# Mutating an antibody Fv against a PIN domain protein

The target, a PIN domain-containing protein from Hyphomicrobiales: MSADCFIDANVLLYARQIESTPKVERAIAWLRLLAKTQRGCINLQVLNEMTHVLLRKRKDMSASEVFEAIDQLRPLGTTPISEGTAMLARQLRLITAYSWWDCLLLASAIELKCRYFLSEDMHDGHAIEGLTIINPFLHTADKILA

The starting antibody Fv: VH: EVQLVQSGAEVKKPGASVKVSCKASGYTFTAYFIYWVRQAPGQGLEWIGEIYPANGHKNFNEKFKSRATLTVDTSTSTAYLELSSLRSEDTAVYYCARHELDIYWGQGTLVTVSS VL: DIQMTQSPSSLSASVGDRVTITCKASQNVLMFVAWFQQKPGKAPKGLIRSASRLESGVPSRFSGSGSGTDFTLTISSLQPEDFATYYCQQTISTVDTFGQGTKVEIK

This is the structural model for those sequences.
């Protein structure tokens, strides 16, 4: 099955936190399931957002260590934001209240033919152009298993 | 407290089947994979397969796929491994385990296959 | 299948020694490596999950590190109860696999 579940950077960042909280454990469980089923995907904007956050916040990691960590995630996807993606994001911005950067991610997920978008910050259950937003901290991964 | 309690030792003849149970308690049974692993005498650990209880999604070691059946009963929070067409080399201790959060192992079930 | 190769296969050490066991995955497994301790006649006991997350009740002398393909279990000061066999496991693929084990023996 091709990758159909787009993963927001925030979820991946939870999975890398040192502290063991319920959200960290839930994010790890989702990431593990998506990897085991080969259903997880991301894009270059997610990788860039993660790079930015890790460089700023992980004082225990050198830049080289951050880049190595990011490289490990590249198999989930490296699709860049194209002009076409930006044009779709503008349409989404007109019909939703999501931020511009979130609209870019949603547009990318739609163009990648994803059915699901994992996000803590967006409206759980919102369906947009065949894409359903799922808050992974409100649902277990059975939500997407068929 | 999380516990995985397995059924007792079994003695079987070649060609028979065995069904090992693993009763879980102390956590939400449906939210975590249950794994099955075996260890032949003097050998390392060999992964058999796993099942996600919420929907029955399964993954198998190809070596066992034709002979192993994984099931769950969510009403009793119990996972089952059935291994058919037993051979003497299937003699091993069989373990169930849960991953994610803390890792828990059952106490093991010795299955002896002898003529 | 992802092969997990442990090194060394056995080692001899004294109480108080720092012990390092490595595990190399044949493919990227992100952080999804677990470590187990097993004593003869006993079920395996979880030590580390997700490469570096210490299991509840496991002494702090145990630690794990690594991501991607190279992982390490460290025992900072070996105790008499730590003489056992240690296994790594990748837990991300559709077929999970264990390392072949590392036996830690008293010198």

The site is largely helical, with Arg32 and Lys36 offering positive charges among hydrophobic residues such as Ile28, Leu31 and Leu33. Glu25, Gln72, Asp142 and Leu145 also meet the antibody.

Antibody residues are marked VH or VL and numbered sequentially along each chain; unmarked residues are the target's. Each mutant is compared with the parent sequence, the best design so far. All structures and binding changes here are computed predictions, not experimental observations.

## VH Asn55→Leu

Problem: Any predicted binding penalty from VH Asn55→Leu?

Solution: None; it's a bonus, and this becomes the parent sequence. In CDR-H2, asparagine only grazes Leu145, whereas leucine packs against it, plausibly a better hydrophobic match. VH Thr30 and VH Ala31 also gain contact with Asp142, though VH Tyr52 loses Leu145.

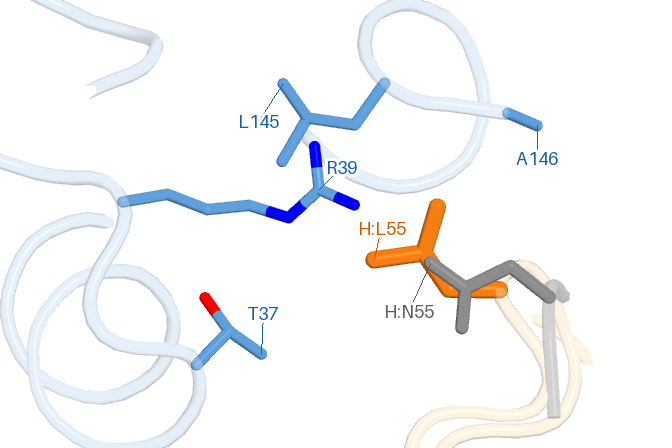
VH Asn55→Leu near Thr37, Arg39, Leu145 and Ala146, with the old side chain gray (overlaid on the new pose), the new one orange and target residues blue. Only one of the repeated predictions is pictured each time, with dashes for its possible hydrogen bonds; the discussion ignores those that don't recur across predictions.

## VL Leu30→Glu

Problem: Would VL Leu30→Glu be a predicted gain or loss for binding?

Solution: A large loss. This CDR-L1 leucine rests against Gln72 and Leu73; glutamate keeps only Gln72, and VL Phe32 loses Ile28. A charge with no salt-bridge partner is probably costly here.

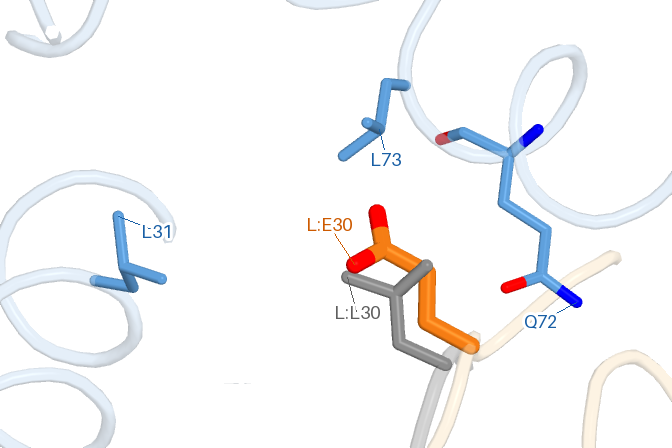
VL Leu30→Glu beside Leu31, Gln72 and Leu73.

## VL Leu30→Ile

Problem: Classify VL Leu30→Ile as affinity-enhancing, affinity-reducing or neutral in the model.

Solution: Affinity-enhancing, and it is carried forward. Isoleucine also keeps Gln72 and loses Leu73, so the contacts don't explain the gain. They do suggest that glutamate's trouble is its charge more than the missing Leu73 contact.

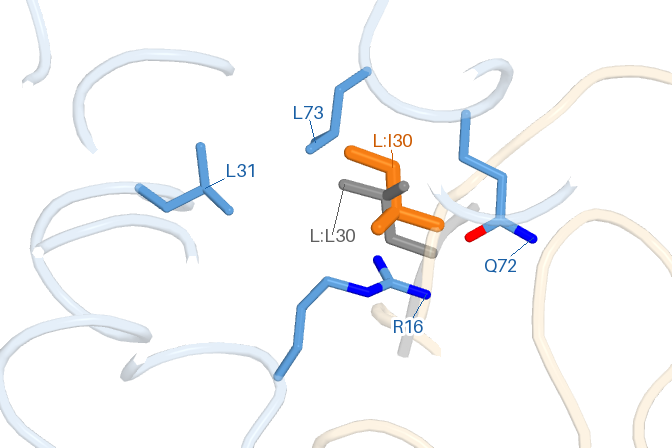
VL Leu30→Ile with Arg16, Leu31, Gln72 and Leu73.

## VH Asn59→Gln + VL Ile30→Thr + VL Ser93→Asp

Problem: Any predicted binding penalty from these three mutations together?

Solution: Yes, a penalty; the parent sequence stays. VH Asn59 hydrogen-bonds to the Lys36 backbone, while the longer glutamine finds no stable partner. VL Thr30 still meets Gln72, and VL Asp93 retains the backbone bond to Lys36. Hydrogen bonds to Asp142 also disappear. No single mutation can be blamed.

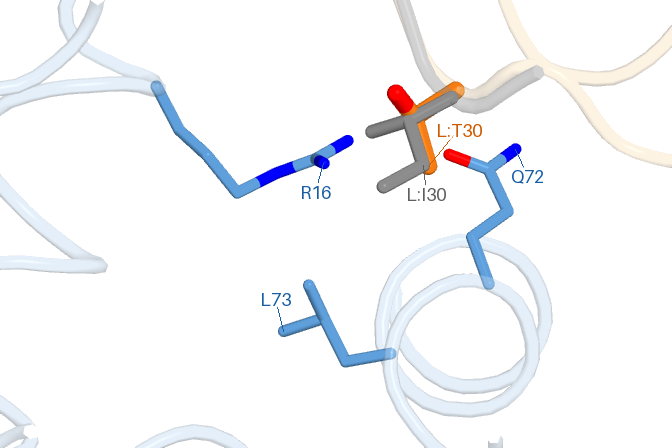
VL Ile30→Thr near Arg16, Gln72 and Leu73.

## VL Asp96→Ser

Problem: Would VL Asp96→Ser be a gain or a loss for computed binding?

Solution: A loss. The CDR-L3 aspartate forms a salt bridge with Lys36. Serine, short and neutral, makes no lasting contact, which suggests the charge pair matters.

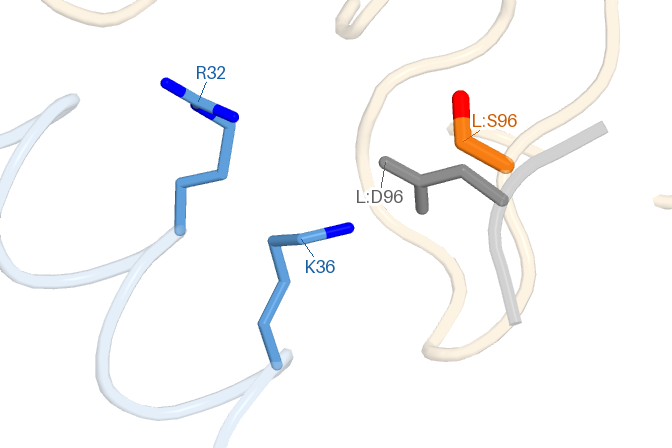
VL Asp96→Ser beside Arg32 and Lys36.

## VL Asn28→Arg

Problem: Classify VL Asn28→Arg by its predicted effect on affinity.

Solution: Strongly affinity-reducing. This CDR-L1 asparagine packs on Gln72 and hydrogen-bonds to its backbone. Arginine keeps the packing and adds a salt bridge to Glu68, but loses the hydrogen bond. The new charge pair apparently cannot replace that close polar fit.

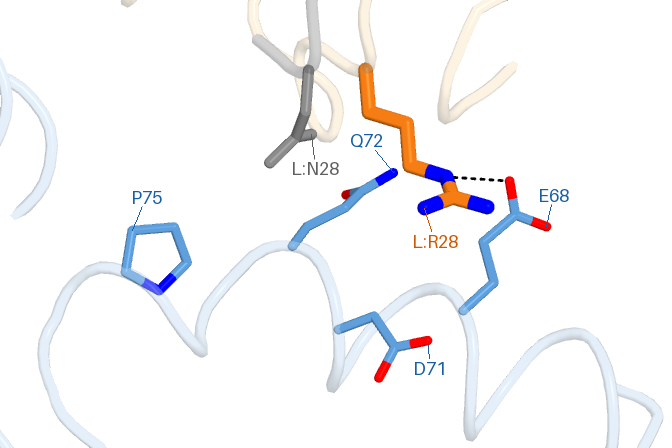
VL Asn28→Arg with Glu68, Asp71, Gln72 and Pro75.

## VH Glu50→Ile

Problem: Any modelled binding penalty from VH Glu50→Ile?

Solution: Yes, a penalty. The CDR-H2 glutamate forms a salt bridge with Lys36, which isoleucine hardly reaches. VH Asn59 also loses its bond to the Lys36 backbone, and VH Phe33 loses Thr37. This lysine seems to need acidic partners from both chains.

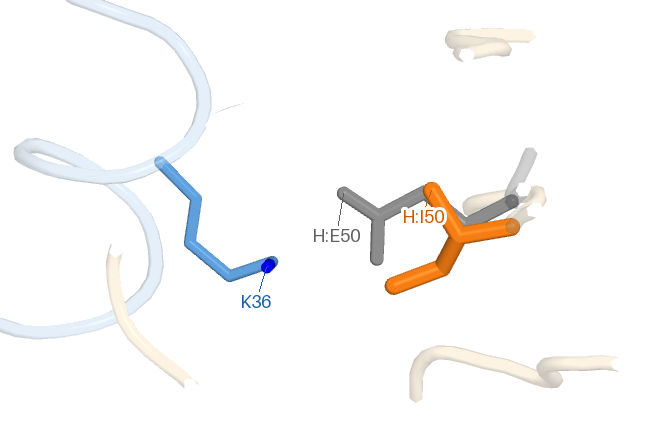
VH Glu50→Ile beside Lys36.

## VH Phe33→Gly + VL Arg49→Ser + VL Asp96→Tyr

Problem: Would this combination be a predicted gain or loss for binding?

Solution: A large loss. In the parent sequence, VH Phe33 covers Leu33, Lys36 and Thr37, the framework residue VL Arg49 pairs with Glu25, and VL Asp96 pairs with Lys36. Removing the ring and both charges may strip away too much, but the mutant cannot be placed reliably on the target, so its contacts are unknown.

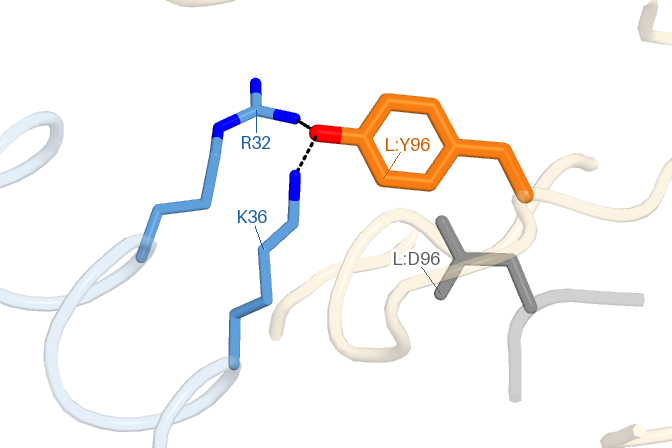
VL Asp96→Tyr with Arg32 and Lys36.

## VH His99→Tyr + VL Met31→Phe

Problem: Classify this pair as enhancing, reducing or neutral for predicted affinity.

Solution: Affinity-enhancing; both mutations enter the parent sequence. In CDR-H3, tyrosine packs on Arg32 as histidine does. In CDR-L1, methionine touches Ala15, while phenylalanine also reaches Arg16 and Ile28. That broader packing may outweigh a lost salt bridge between VL Arg53 and Glu25, though neither mutation is tested alone.

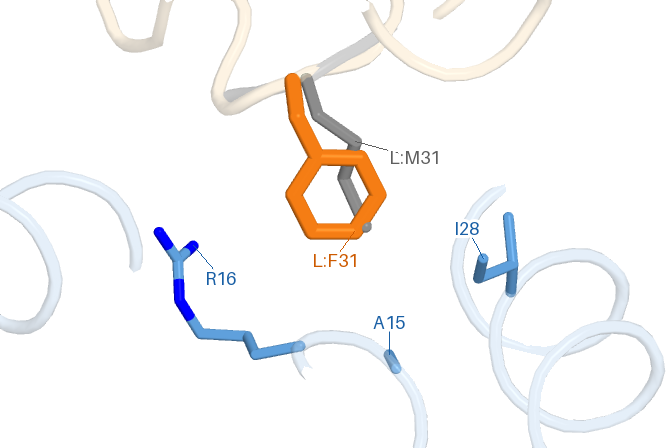
VL Met31→Phe against Ala15, Arg16 and Ile28.

## VH Ala31→Gly

Problem: Any predicted binding penalty from VH Ala31→Gly?

Solution: Essentially none, and no bonus either, so the parent sequence stays. The CDR-H1 alanine packs on Asp142, while glycine scarcely brushes it. That methyl group appears to contribute little.

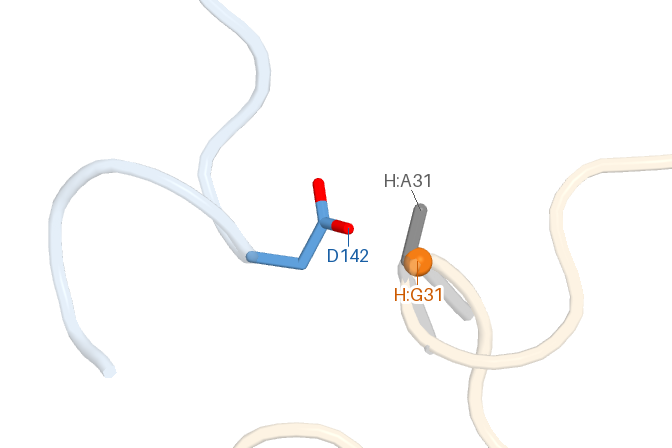
VH Ala31→Gly beside Asp142.

## VH Tyr52→Arg + VH Tyr99→Trp + VL Ile30→Ala

Problem: Would these mutations be a gain or a loss for modelled binding?

Solution: A large loss. VH Tyr52 packs on Leu33 and Asp142 and hydrogen-bonds to the Asp142 backbone. Arginine keeps Leu33 but holds Asp142 by a salt bridge instead. VH Trp99 still meets Arg32, and VL Ala30 still meets Gln72. VH Thr30 and VL Asn28 lose their hydrogen bonds to Asp142 and Gln72, respectively, so the damage may be shared.

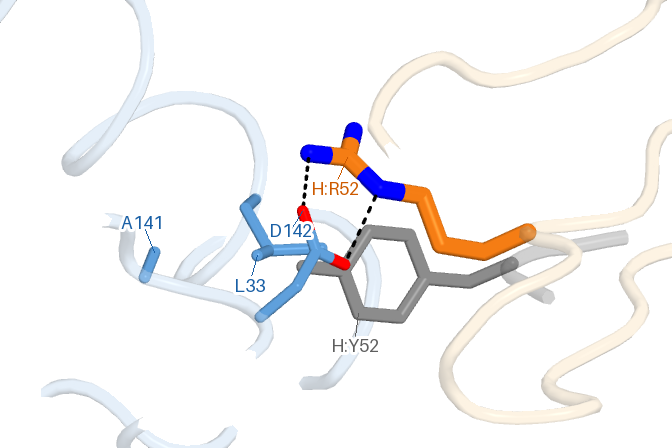
VH Tyr52→Arg with Leu33, Ala141 and Asp142.

## VL Asn28→His

Problem: Classify VL Asn28→His by its expected effect on affinity.

Solution: Strongly affinity-reducing. Histidine packs on Asp71 and Gln72 but, like arginine, lacks asparagine's bond to the Gln72 backbone. VL Ser67 loses its hydrogen bond to Gln72 too. Both results suggest that a small amide suits this spot.

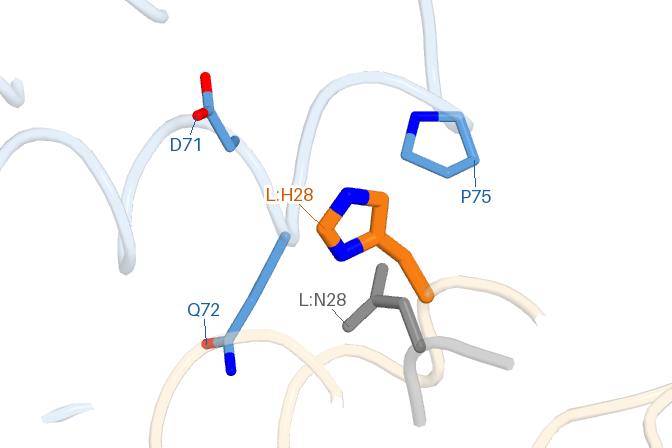
VL Asn28→His near Asp71, Gln72 and Pro75.

## VL Phe31→Tyr + VL Phe32→Trp

Problem: Any predicted binding penalty from enlarging both CDR-L1 rings?

Solution: Yes, a heavy one. VL Tyr31 keeps Arg16 but gives up Ala15 and Ile28, while VL Trp32 retains phenylalanine's contacts with Ile28, Leu31 and Arg32. The hydroxyl, the added bulk or both may fit this largely nonpolar patch poorly.

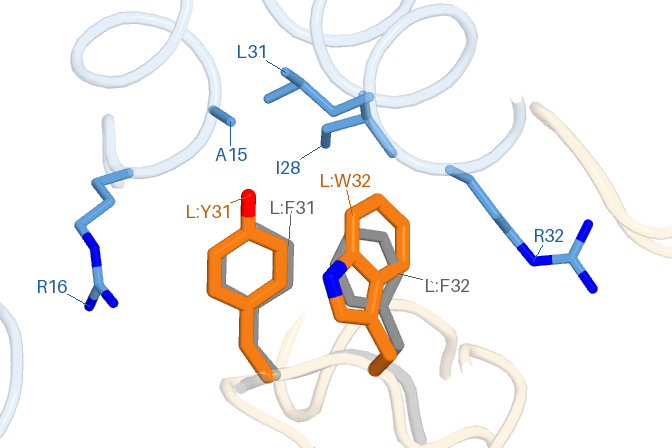
VL Phe31→Tyr + VL Phe32→Trp with Ala15, Arg16, Ile28, Leu31 and Arg32.

## VH Ala31→Gly + VH Leu101→Gly + VL Thr91→Asn

Problem: Would this trio be a predicted gain or loss for binding?

Solution: A gain, and all three are carried forward. The glycines largely give up packing on Asp142 and Glu25, respectively. In CDR-L3, VL Asn91 keeps threonine's backbone bond to Arg32 and adds a side-chain hydrogen bond to it. VH Tyr99 gains Lys36, and VL Arg53 gains a bond to the Ile18 backbone. Since VH Ala31→Gly is neutral alone, the benefit probably involves one or both of the others.

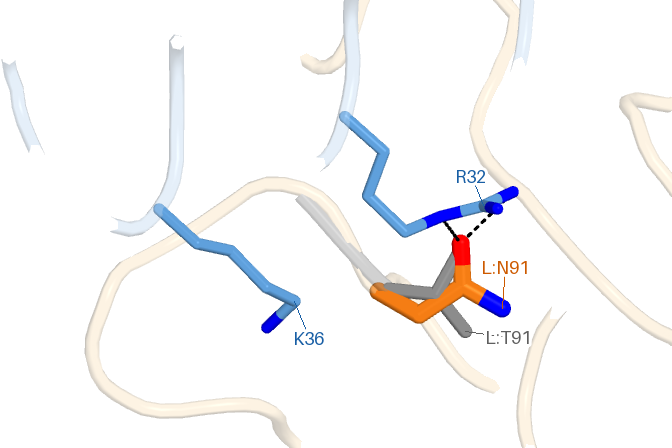
VL Thr91→Asn beside Arg32 and Lys36.

## VH Tyr52→Ile + VL Phe31→Tyr

Problem: Classify this pair by its computed effect on affinity.

Solution: Affinity-reducing. VH Ile52 keeps Leu33 but loses both packing and hydrogen bonding at Asp142. VL Tyr31 keeps Arg16 and hydrogen-bonds to the Ala15 backbone, yet again loses packing on Ala15 and Ile28. VH Tyr35 gains a bond to Arg32, while VH Thr30 and VH Asn59 lose theirs to Asp142 and Lys36. Either mutation could be responsible.

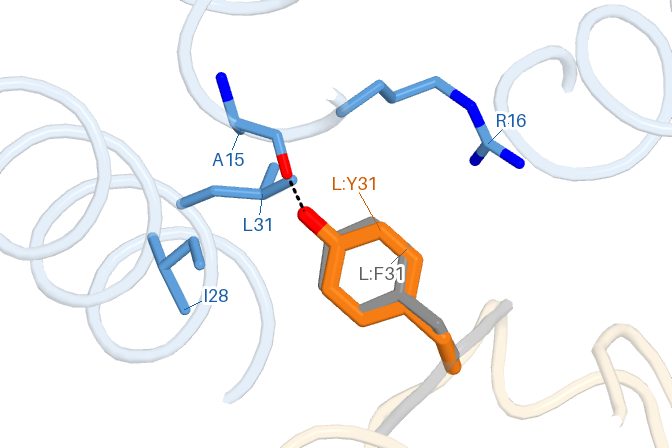
VL Phe31→Tyr with Ala15, Arg16, Ile28 and Leu31.

## The resulting design

The best design overall: VH: EVQLVQSGAEVKKPGASVKVSCKASGYTFTGYFIYWVRQAPGQGLEWIGEIYPALGHKNFNEKFKSRATLTVDTSTSTAYLELSSLRSEDTAVYYCARYEGDIYWGQGTLVTVSS VL: DIQMTQSPSSLSASVGDRVTITCKASQNVIFFVAWFQQKPGKAPKGLIRSASRLESGVPSRFSGSGSGTDFTLTISSLQPEDFATYYCQQNISTVDTFGQGTKVEIK

It carries VH Ala31→Gly + VH Asn55→Leu + VH His99→Tyr + VH Leu101→Gly + VL Leu30→Ile + VL Met31→Phe + VL Thr91→Asn. It is predicted to bind far better than the start, with a confidently modelled interface.

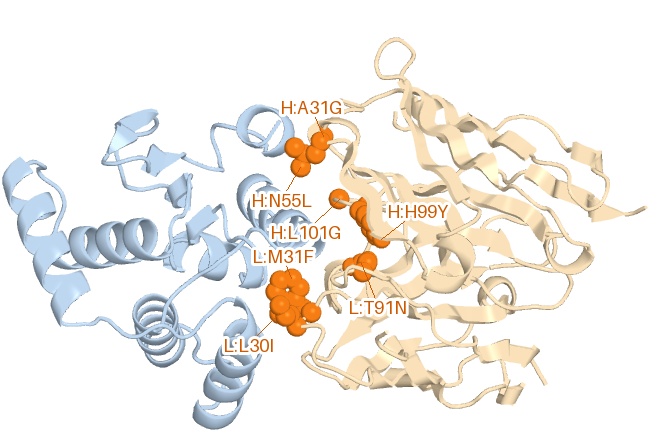
The final complex, with the target pale blue, the antibody pale orange and side chains that differ from the start as orange spheres.

## What this target wants

The predictions favor acids at VH 50 and VL 96 to pair with Lys36. In the best model, VH Glu100 forms a salt bridge with Arg32, supported by packing from VH Tyr99 and hydrogen bonds from VL Asn91. VL Arg49 pairs with Glu25.

Around this charged center, they favor hydrophobic side chains: leucine at VH 55 against Leu145, and isoleucine at VL 30 against Gln72. Phenylalanines at VL 31 and VL 32 cover the Ala15, Ile28 and Leu31 patch, and VH Phe33 covers Leu33, although these rings are only varied in combinations.

They also favor keeping hydrogen bonds to the target's backbone, most clearly from VL Asn28 to Gln72, and more tentatively from VH Tyr52 to Asp142 and VH Asn59 to Lys36.

The changes they disfavor are removing an acid from beside Lys36, placing glutamate at VL 30, enlarging both CDR-L1 rings together, and trading a backbone hydrogen bond for a new salt bridge or extra packing.